Scientist: The target is a bacterial DUF523 domain-containing protein, possibly just one domain of it: MKKFLLSTCLAGENVRYDGGNNKIENAAFQRLVDAGLAVTACPEVDAGLSAPRRPCEIKGEGGGCAVLEGRAEVYGDDGQHLTEPFVKGAHMTLAKARENGCAAALLKHRSPSCGSTLIYDGTFSGVKIIGKGVTAALLAANGIRLFSEETLEEFLKYMEE

The starting binder is a nanobody: EVQLQASGGGLVQAGGSLRLSCAASGRTSSSSLMAWFRQAPGKEREFVTAIQRYTGETSYTDSVKGRFTISRDNAKNTVYLEMNSLKPEDTAVYYCATGRPYLTVDSLGEDDYDYWGQGTQVTVSS

A model of the two together, with the target as the first chain:
């Protein structure tokens, strides 16, 4: 049996910045969760940020990789500097994945923590760019394969191996 | 652009204890993995211990397990090395170092560490 990392909001927990969730309503996926294979993480809440909270975006080129390398920063739409909790949450999530033997992660798309392919551009204007969130970047750099709710079918095929 | 300041070395009798400190300043958000290395006279620098400052995960080289404890104080951006039951073979210059942002506590090679403090001498008399 192979365990996988799961963004907590995709499991149905109310950890989104607005206090909601993104529960996946798919029977095959739910069977994996019911079998105890999902290891949940919300990097932002796990690092001590509240739900609800102000929306956050990465400012600077390079996405989550640049944040980890100190070349970009994370801010809330109120100007609060949030790089430290985002980096802390990323490392807490990687440690959880390692402790549980997770080789794959199913992450919330477009999140500044968990976005696997697209993130917002830091202008709080709805503009998306290619890049990874801070946690997604750290997991990928450590060999963890990334999926999102938008690639759920690919994830389910991966889990059948 | 991280600066590291190691301190706390000294002369101690075998069986004694010392506590080393390593304070970090500058761009510390990219310096999540902190380690101690040591270099005995005539030997290459070797890994002693590391701590992930955000998670508290640690690793130790076998020769110091059970005797040395690494810890952190993130409010002060400082890591500590408590050295107990010291032996003459622990005599070395001890260096603190910070790792590249993607590394885990299993990163034992000095090439994985970009920023180094000045050493502090530990001498254990028999």
């Amino acid at each position: 049996m192979k365990k996988f990392l799961l963004s907590t909001c995709l499991a149905g927990e109310n950890v989104r910045y607005d206090g909601g969730n993104n529960k996946i309503e798919n029977a095959a996926f739910q069977r994996l969760v019911d079998a105890g294979l999902a290891v949940t993480a919300c990097p932002e809440v796990d690092a001590g940020l509240s739900a609800p909270r102000r929306p956050c975006e990465i400012k600077g080129e390079g996405g989550g990789c640049a944040v980890l390398e100190g070349r970009a920063e994370v801010y809330g739409d109120d100007g609060q500097h949030l790089t430290e909790p985002f980096v802390k949450g990323a490392h807490m999530t990687l440690a959880k994945a390692r402790e549980n033997g997770c080789a794959a992660a199913l992450l919330k798309h477009r999140s500044p923590s968990c976005g696997s392919t697209l993130i917002y551009d830091g202008t709080f204007s709805g503009v998306k760019i290619i890049g990874k969130g801070v946690t997604a970047a750290l997991l990928a750099a450590n060999g963890i394969r990334l999926f999102s709710e938008e690639t759920l079918e690919e994830f389910l095929k991966y889990m059948e191996e | 652009e991280v600066q590291l300041q190691a301190s706390g070395g000294g002369l101690v009798q075998a069986g004694g204890s010392l506590r080393l400190s390593c304070a970090a300043s500058g761009r510390t958000s990219s310096s999540s993995l902190m380690a101690w290395f040591r270099q005995a006279p005539g030997k290459e620098r070797e890994f002693v211990t590391a701590i992930q400052r955000y998670t508290g995960e640690t690793s130790y080289t076998d020769s110091v397990k059970g005797r040395f404890t690494i810890s952190r104080d993130n409010a002060k951006n400082t890591v500590y090395l408590e050295m107990n039951s010291l032996k003459p073979e622990d005599t070395a210059v001890y260096y603190c170092a910070t790792g590249r942002p993607y590394l885990t506590v299993d990163s034992l090679g000095e090439d994985d560490y970009d920023y180094w403090g000045q050493g502090t001498q530990v001498t254990v008399s028999s």

Where does it sit?

Colleague: On a mostly helical surface. Numbering each chain sequentially, without an antibody scheme, CDR1 and CDR3 reach the target's Leu68, Glu69 and Gly70, CDR2 lies along its helix from Glu84 to Arg98, and CDR3 also meets its Arg98, Ala141 and Asn142. All structures and binding effects here are predicted rather than measured. Each variant is compared with the baseline, the best design so far.

Scientist: Take S29R with D106L. The binder's Ser29, in CDR1, grazes the target's Glu84 and Val87, and Asp106, in CDR3, forms a salt bridge with its Arg98.

Colleague: The variant scores about level, so the baseline stays. Arg29 gains a salt bridge with the target's Glu73 and hydrogen bonds to its backbone. Leu106 only brushes Arg98, and the binder's Ser32 and Tyr54 lose hydrogen bonds. Gains and losses may cancel.

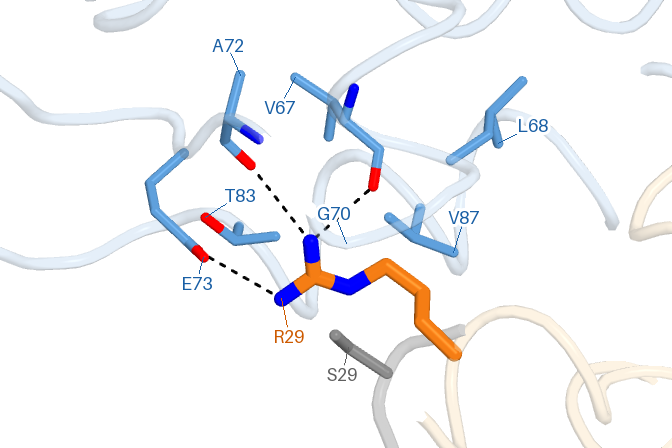
S29R near the target's Val67, Ala72 and Glu73, with the old side chain gray, the new one orange and target residues blue. In every panel, a dashed line is a polar contact in that particular model; the text goes by what most predictions agree on, which may be fewer bonds.

Scientist: What about Y102F with L108V, both in CDR3? Tyr102 lies against the target's Leu68, Glu69 and Ala141, hydrogen bonding to Glu69 and the Cys65 backbone. Leu108 has no lasting contact.

Colleague: Computed binding goes up, and both mutations enter the baseline. Phe102 gives up those hydrogen bonds, keeps a backbone bond to the target's Asn142, and adds packing against Cys65 and Leu138. This largely nonpolar pocket may prefer a ring with no hydroxyl to bury. Val108 makes no steady contact, though its share cannot be separated.

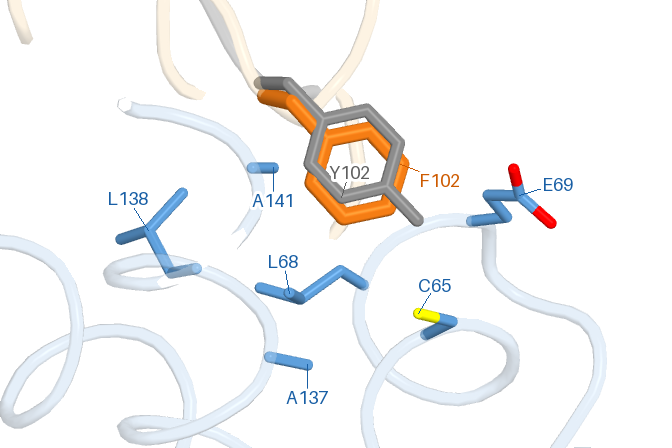
Y102F among the target's Cys65, Leu68, Glu69, Leu138 and Ala141.

Scientist: And R27G with T104P? The binder's Arg27 hydrogen bonds to the target's Gly70 backbone, and Thr104 rests against its Arg98.

Colleague: That scores far below the baseline, with no reliable placement on the target. Glycine could loosen CDR1 and proline could distort CDR3, but either explanation is conjecture.

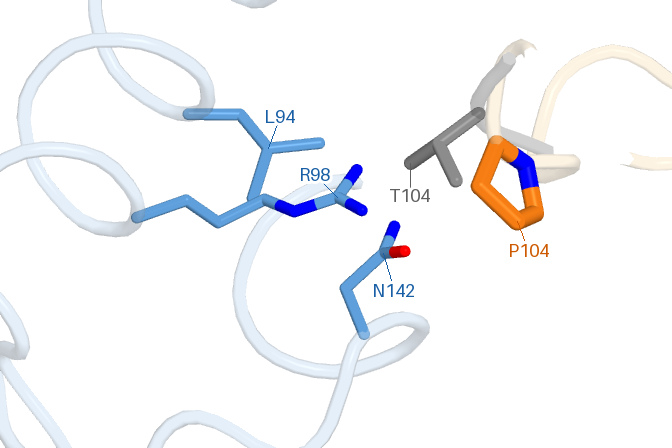
T104P near the target's Leu94, Arg98 and Asn142.

Scientist: How does Y54F fare alone? Tyr54, in CDR2, hydrogen bonds to the target's Glu84 and lies across Val87, Lys88 and His91.

Colleague: It is inferior by the score. Phe54 touches the same residues but cannot make the hydrogen bond, so the hydroxyl probably earns its place by pairing with that carboxylate.

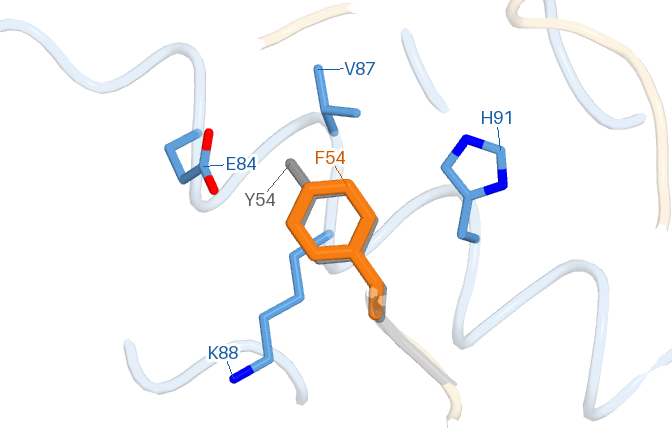
Y54F beside the target's Glu84, Val87, Lys88 and His91.

Scientist: Next door is T55Y. The binder's Thr55 sits against the target's His91 and Met92.

Colleague: Computed binding drops sharply, and the predicted complex becomes uncertain. Threonine lies close to the helix, where a large ring plausibly has no room.

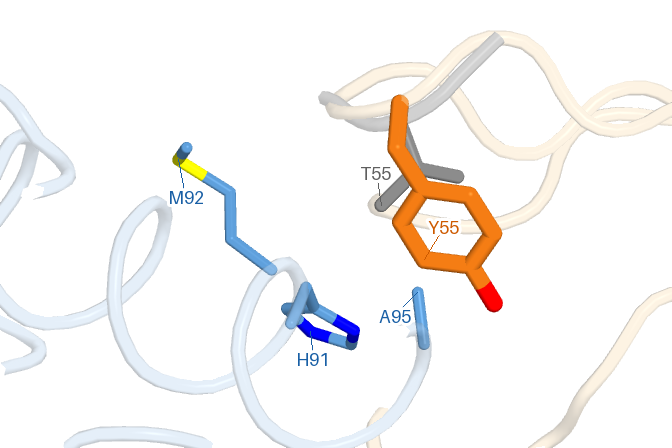
T55Y by the target's His91, Met92 and Ala95.

Scientist: Consider F102K with D106Q. The binder's Phe102 fills the pocket around the target's Leu68 and Leu138, while Asp106 pairs with its Arg98.

Colleague: The score is essentially unchanged, and neither is kept. The binder shifts, with Lys102 and its own Arg100 forming salt bridges to the target's Glu69, while Gln106 hydrogen bonds to Arg98. These polar contacts may offset reduced pocket packing and the loss of Tyr54's bond to Glu84.

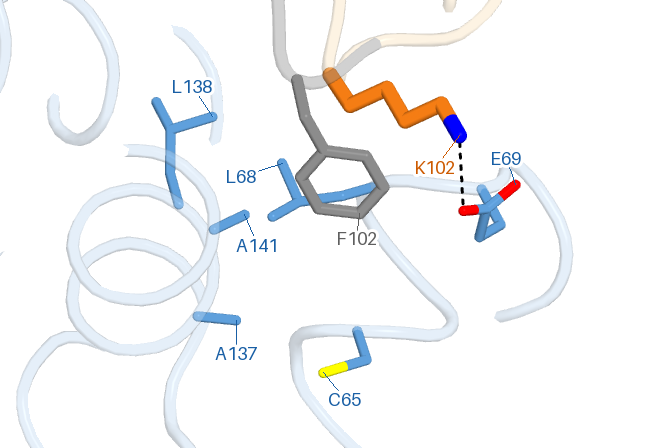
F102K near the target's Leu68, Glu69 and Leu138.

Scientist: What of S29Q with F102Y? The binder's Ser29 just reaches the target's Val87, and Phe102 occupies the pocket.

Colleague: This variant scores below the baseline. Gln29 touches the target's Gly70. Tyr102 regains the hydrogen bond to Glu69 but loses packing against Cys65 and Leu138. That fits a preference for phenylalanine, although Gln29 could contribute.

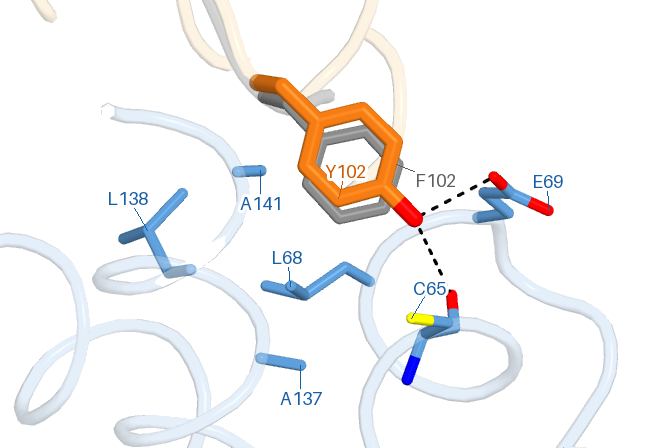
F102Y among the target's Cys65, Leu68, Glu69 and Leu138.

Scientist: Then D106N by itself, replacing the aspartate that pairs with the target's Arg98?

Colleague: Computed binding goes down a long way. Asn106 is similar in size but uncharged, and holds no steady contact. The lost salt bridge is the likely cost. Leucine and glutamine were tolerated here, but each came with another mutation whose new salt bridge may have compensated.

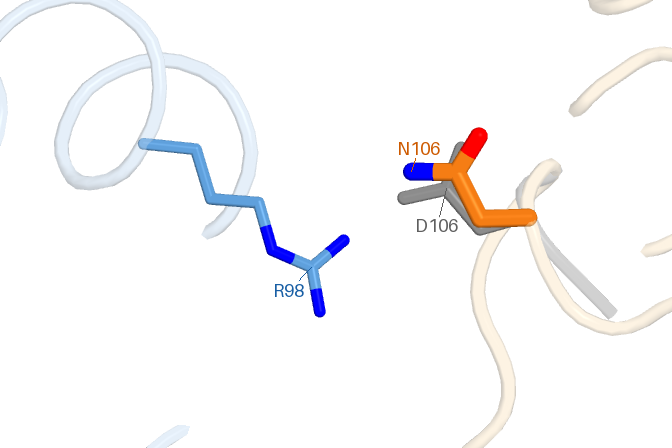
D106N opposite the target's Arg98.

Scientist: Suppose S32A accompanies F102Y. The binder's Ser32 hydrogen bonds to the target's His91, and Phe102 is in its pocket.

Colleague: By the score, the pair is inferior. Ala32 touches His91 without a hydrogen bond, and Tyr102 again loses the packing against Cys65 and Leu138. Either change could be responsible.

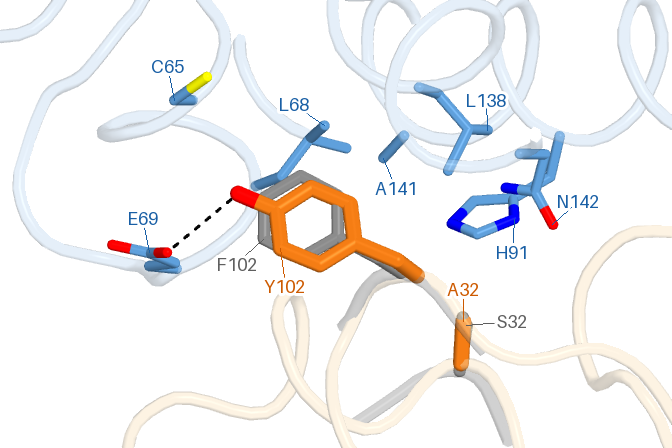
F102Y and S32A with the target's Leu68, Glu69, His91 and Leu138.

Scientist: How about S30I with Q52L? Ser30, in CDR1, touches the target's Glu69. Gln52, in CDR2, rests against its His91 and hydrogen bonds to it.

Colleague: Together they score far below the baseline. Ile30 still touches Glu69, and the binder's Arg27 gains a salt bridge to the target's Glu73, but Leu52 hardly reaches His91. Losing that polar partner for the histidine is the more evident suspect, though it is not isolated.

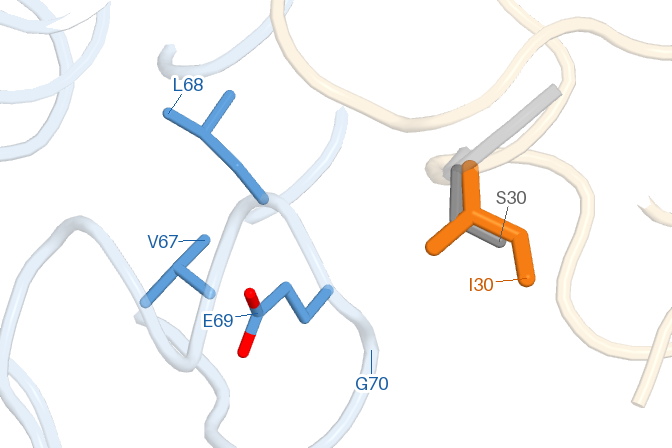
S30I near the target's Val67, Leu68, Glu69 and Gly70.

Scientist: And S30T alone, at that same serine beside the target's Glu69?

Colleague: It is superior by the score and becomes the baseline. Thr30 keeps the contact, the binder's Arg27 pairs with the target's Glu73, and Ser32 loses its bond to His91. Threonine retains a hydroxyl while adding a methyl group that may steady CDR1, but the contacts do not settle the cause.

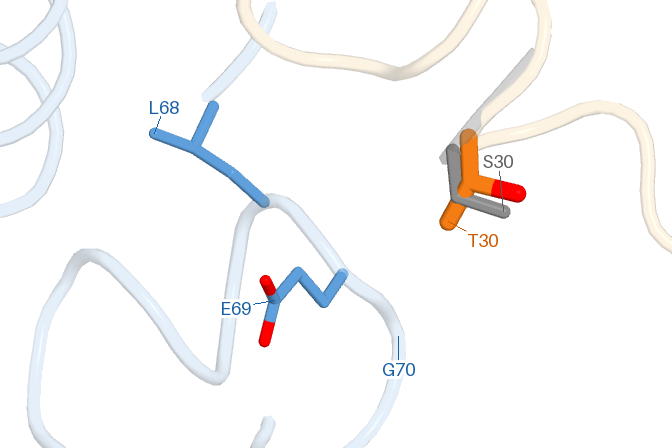
S30T beside the target's Leu68, Glu69 and Gly70.

Scientist: Take T55E with P101G. The binder's Thr55 meets the target's His91, Met92 and Ala95, and Pro101 lies against its Leu68 and Glu69.

Colleague: Computed binding falls steeply, and no dependable binding arrangement emerges. Glutamate, like tyrosine, may be too large at 55, while glycine removes proline's packing and rigidity. Their effects cannot be untangled.

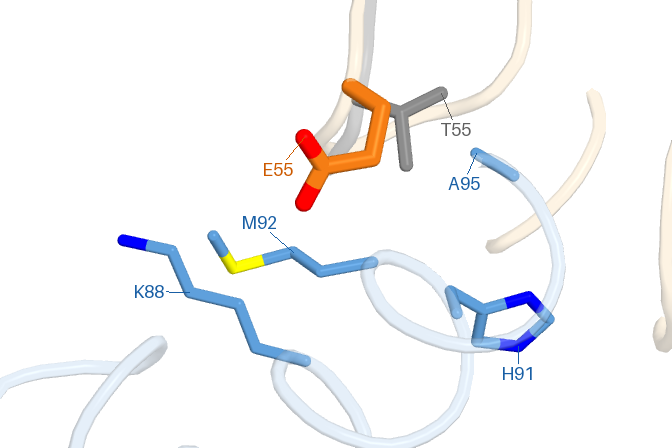
T55E, laid onto the earlier design's pose, near the target's Lys88, His91, Met92 and Ala95.

Scientist: What happens with R53W in CDR2 and D114N in CDR3? Neither original residue steadily touches the target.

Colleague: The variant scores above the baseline, and both mutations carry forward. Neither new residue makes steady contact either. The binder's Ser29 settles against the target's Val87, while Arg27 leaves Gly70 and Glu73. An effect on loop shape is possible, but the contacts do not explain the gain.

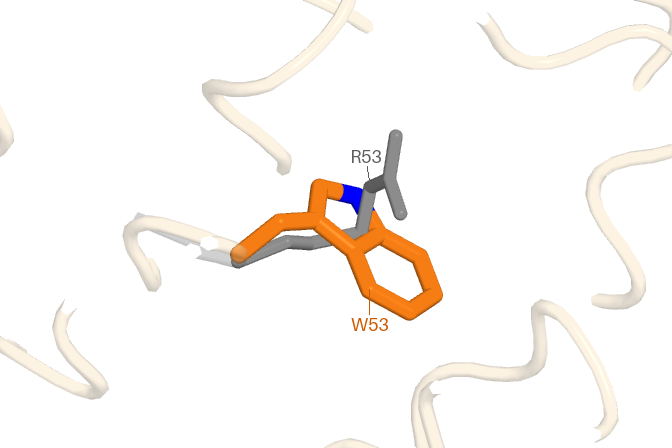
R53W, with no target residue close enough to be drawn.

Scientist: Now E57T with P101L. The binder's Glu57 forms a salt bridge with the target's Arg98, and Pro101 contacts its Leu68 and Glu69.

Colleague: That is far inferior by the score. Thr57 loses the bridge and only skims the target's Ala95. Leu101 reaches Leu68 and Val87 and makes backbone hydrogen bonds, and the binder's Arg100 pairs with Glu69, but Ser29, Thr30 and Tyr54 each lose a contact. The missing charge and a reshaped CDR3 may both cost something.

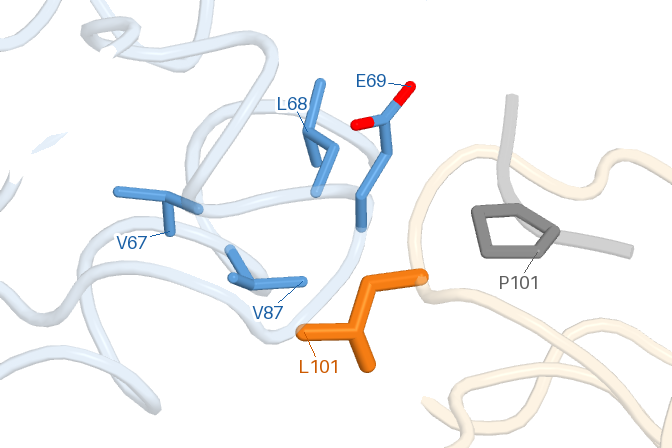
P101L near the target's Val67, Leu68, Glu69 and Val87.

Scientist: And Q52H with F102V? The binder's Gln52 bonds to the target's His91, and Phe102 spans the pocket from Cys65 to Ala141.

Colleague: Computed binding goes down heavily, and the binder shifts. His52 scarcely meets His91, Val102 retains only Leu68, and Tyr54 loses its bond to Glu84. Valine seems too small for the pocket and, unlike lysine, offers Glu69 no charge, though His52 may share the blame.

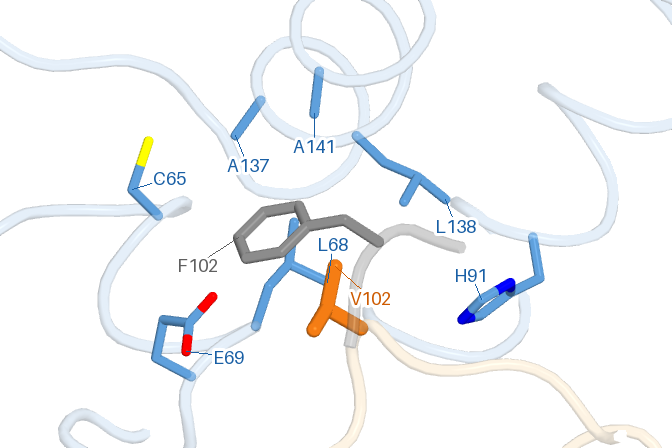
F102V among the target's Cys65, Leu68, Glu69 and Leu138.

Scientist: What about S29G with Y54K? The binder's Ser29 touches the target's Val87, while Tyr54 bonds to its Glu84 and covers Lys88 and His91.

Colleague: It scores far below the baseline and cannot be positioned with confidence. Lysine might pair with Glu84, but it lacks the ring and brings positive charge near Lys88. Glycine may also loosen CDR1.

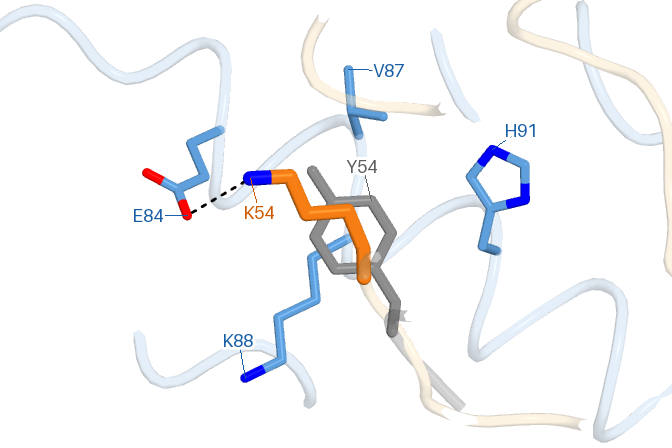
Y54K by the target's Glu84, Val87, Lys88 and His91.

Scientist: How does S29R do with F102Y? Again the binder's Ser29 starts against the target's Val87, with Phe102 in the pocket.

Colleague: Computed binding goes down. Arg29 pairs with the target's Glu73 and bonds to the Val67 and Ala72 backbone. Tyr102 bonds to Glu69 and Cys65 but loses Leu138, and the binder's Thr55 and Thr104 each lose a contact. Every return to tyrosine scores lower, which points to position 102, although it always has a companion mutation.

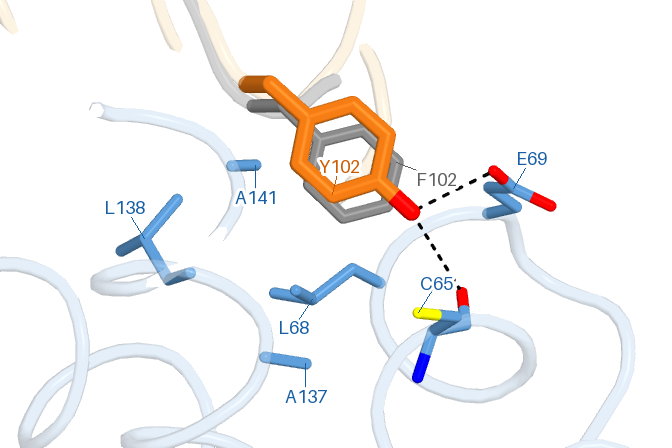
F102Y beside the target's Cys65, Glu69, Leu138 and Ala141.

Scientist: Consider T30M with Y54R. The binder's Thr30 touches the target's Glu69, and Tyr54 contacts its Glu84, Lys88 and His91.

Colleague: The pair is much inferior by the score, with no trustworthy pose. Arginine, like lysine, may be a poor substitute for the phenol ring beside Lys88, and methionine may crowd position 30.

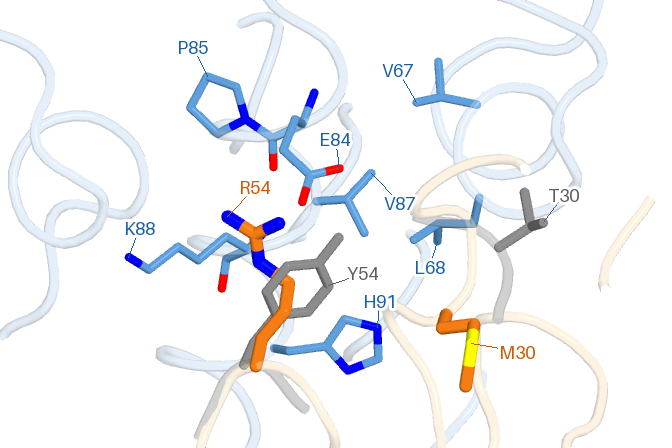
Y54R and T30M, laid onto the earlier design's pose, near the target's Leu68, Glu84, Lys88 and His91.

Scientist: Which design is best overall?

Colleague: The one carrying S30T, R53W, Y102F, L108V and D114N. It scores far above the start, and its interface is confidently predicted: EVQLQASGGGLVQAGGSLRLSCAASGRTSTSSLMAWFRQAPGKEREFVTAIQWYTGETSYTDSVKGRFTISRDNAKNTVYLEMNSLKPEDTAVYYCATGRPFLTVDSVGEDDYNYWGQGTQVTVSS

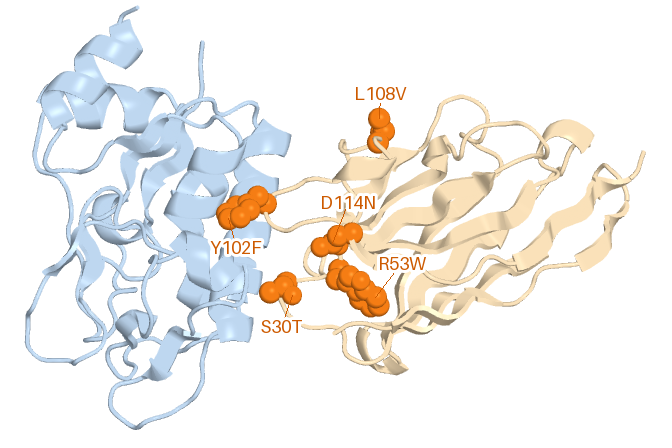
The whole final complex, with the target pale blue, the binder pale orange and side chains that differ from the start as orange spheres.

Scientist: So what does this target want from a binder?

Colleague: The predictions favor phenylalanine at binder position 102, in the pocket formed by the target's Cys65, Leu68, Glu69, Leu138 and Ala141, with Pro101 alongside. Along the helix, they favor Tyr54 with its hydroxyl toward the target's Glu84, a compact threonine at 55, and hydrogen-bonding Gln52 and Ser32 at His91. The target's Arg98 is best met by acidic Glu57 and Asp106, with Thr104 adding a hydrogen bond. Threonine at 30 scores above serine beside Glu69.

They argue against bulk at 55, losing the hydroxyl at 54, and removing the charge at 106 without compensation. Paired mutations also caution against basic residues at 54, valine at 102, and replacing Gln52 or Pro101. Extra hydrogen bonds or salt bridges do not by themselves guarantee better predicted binding.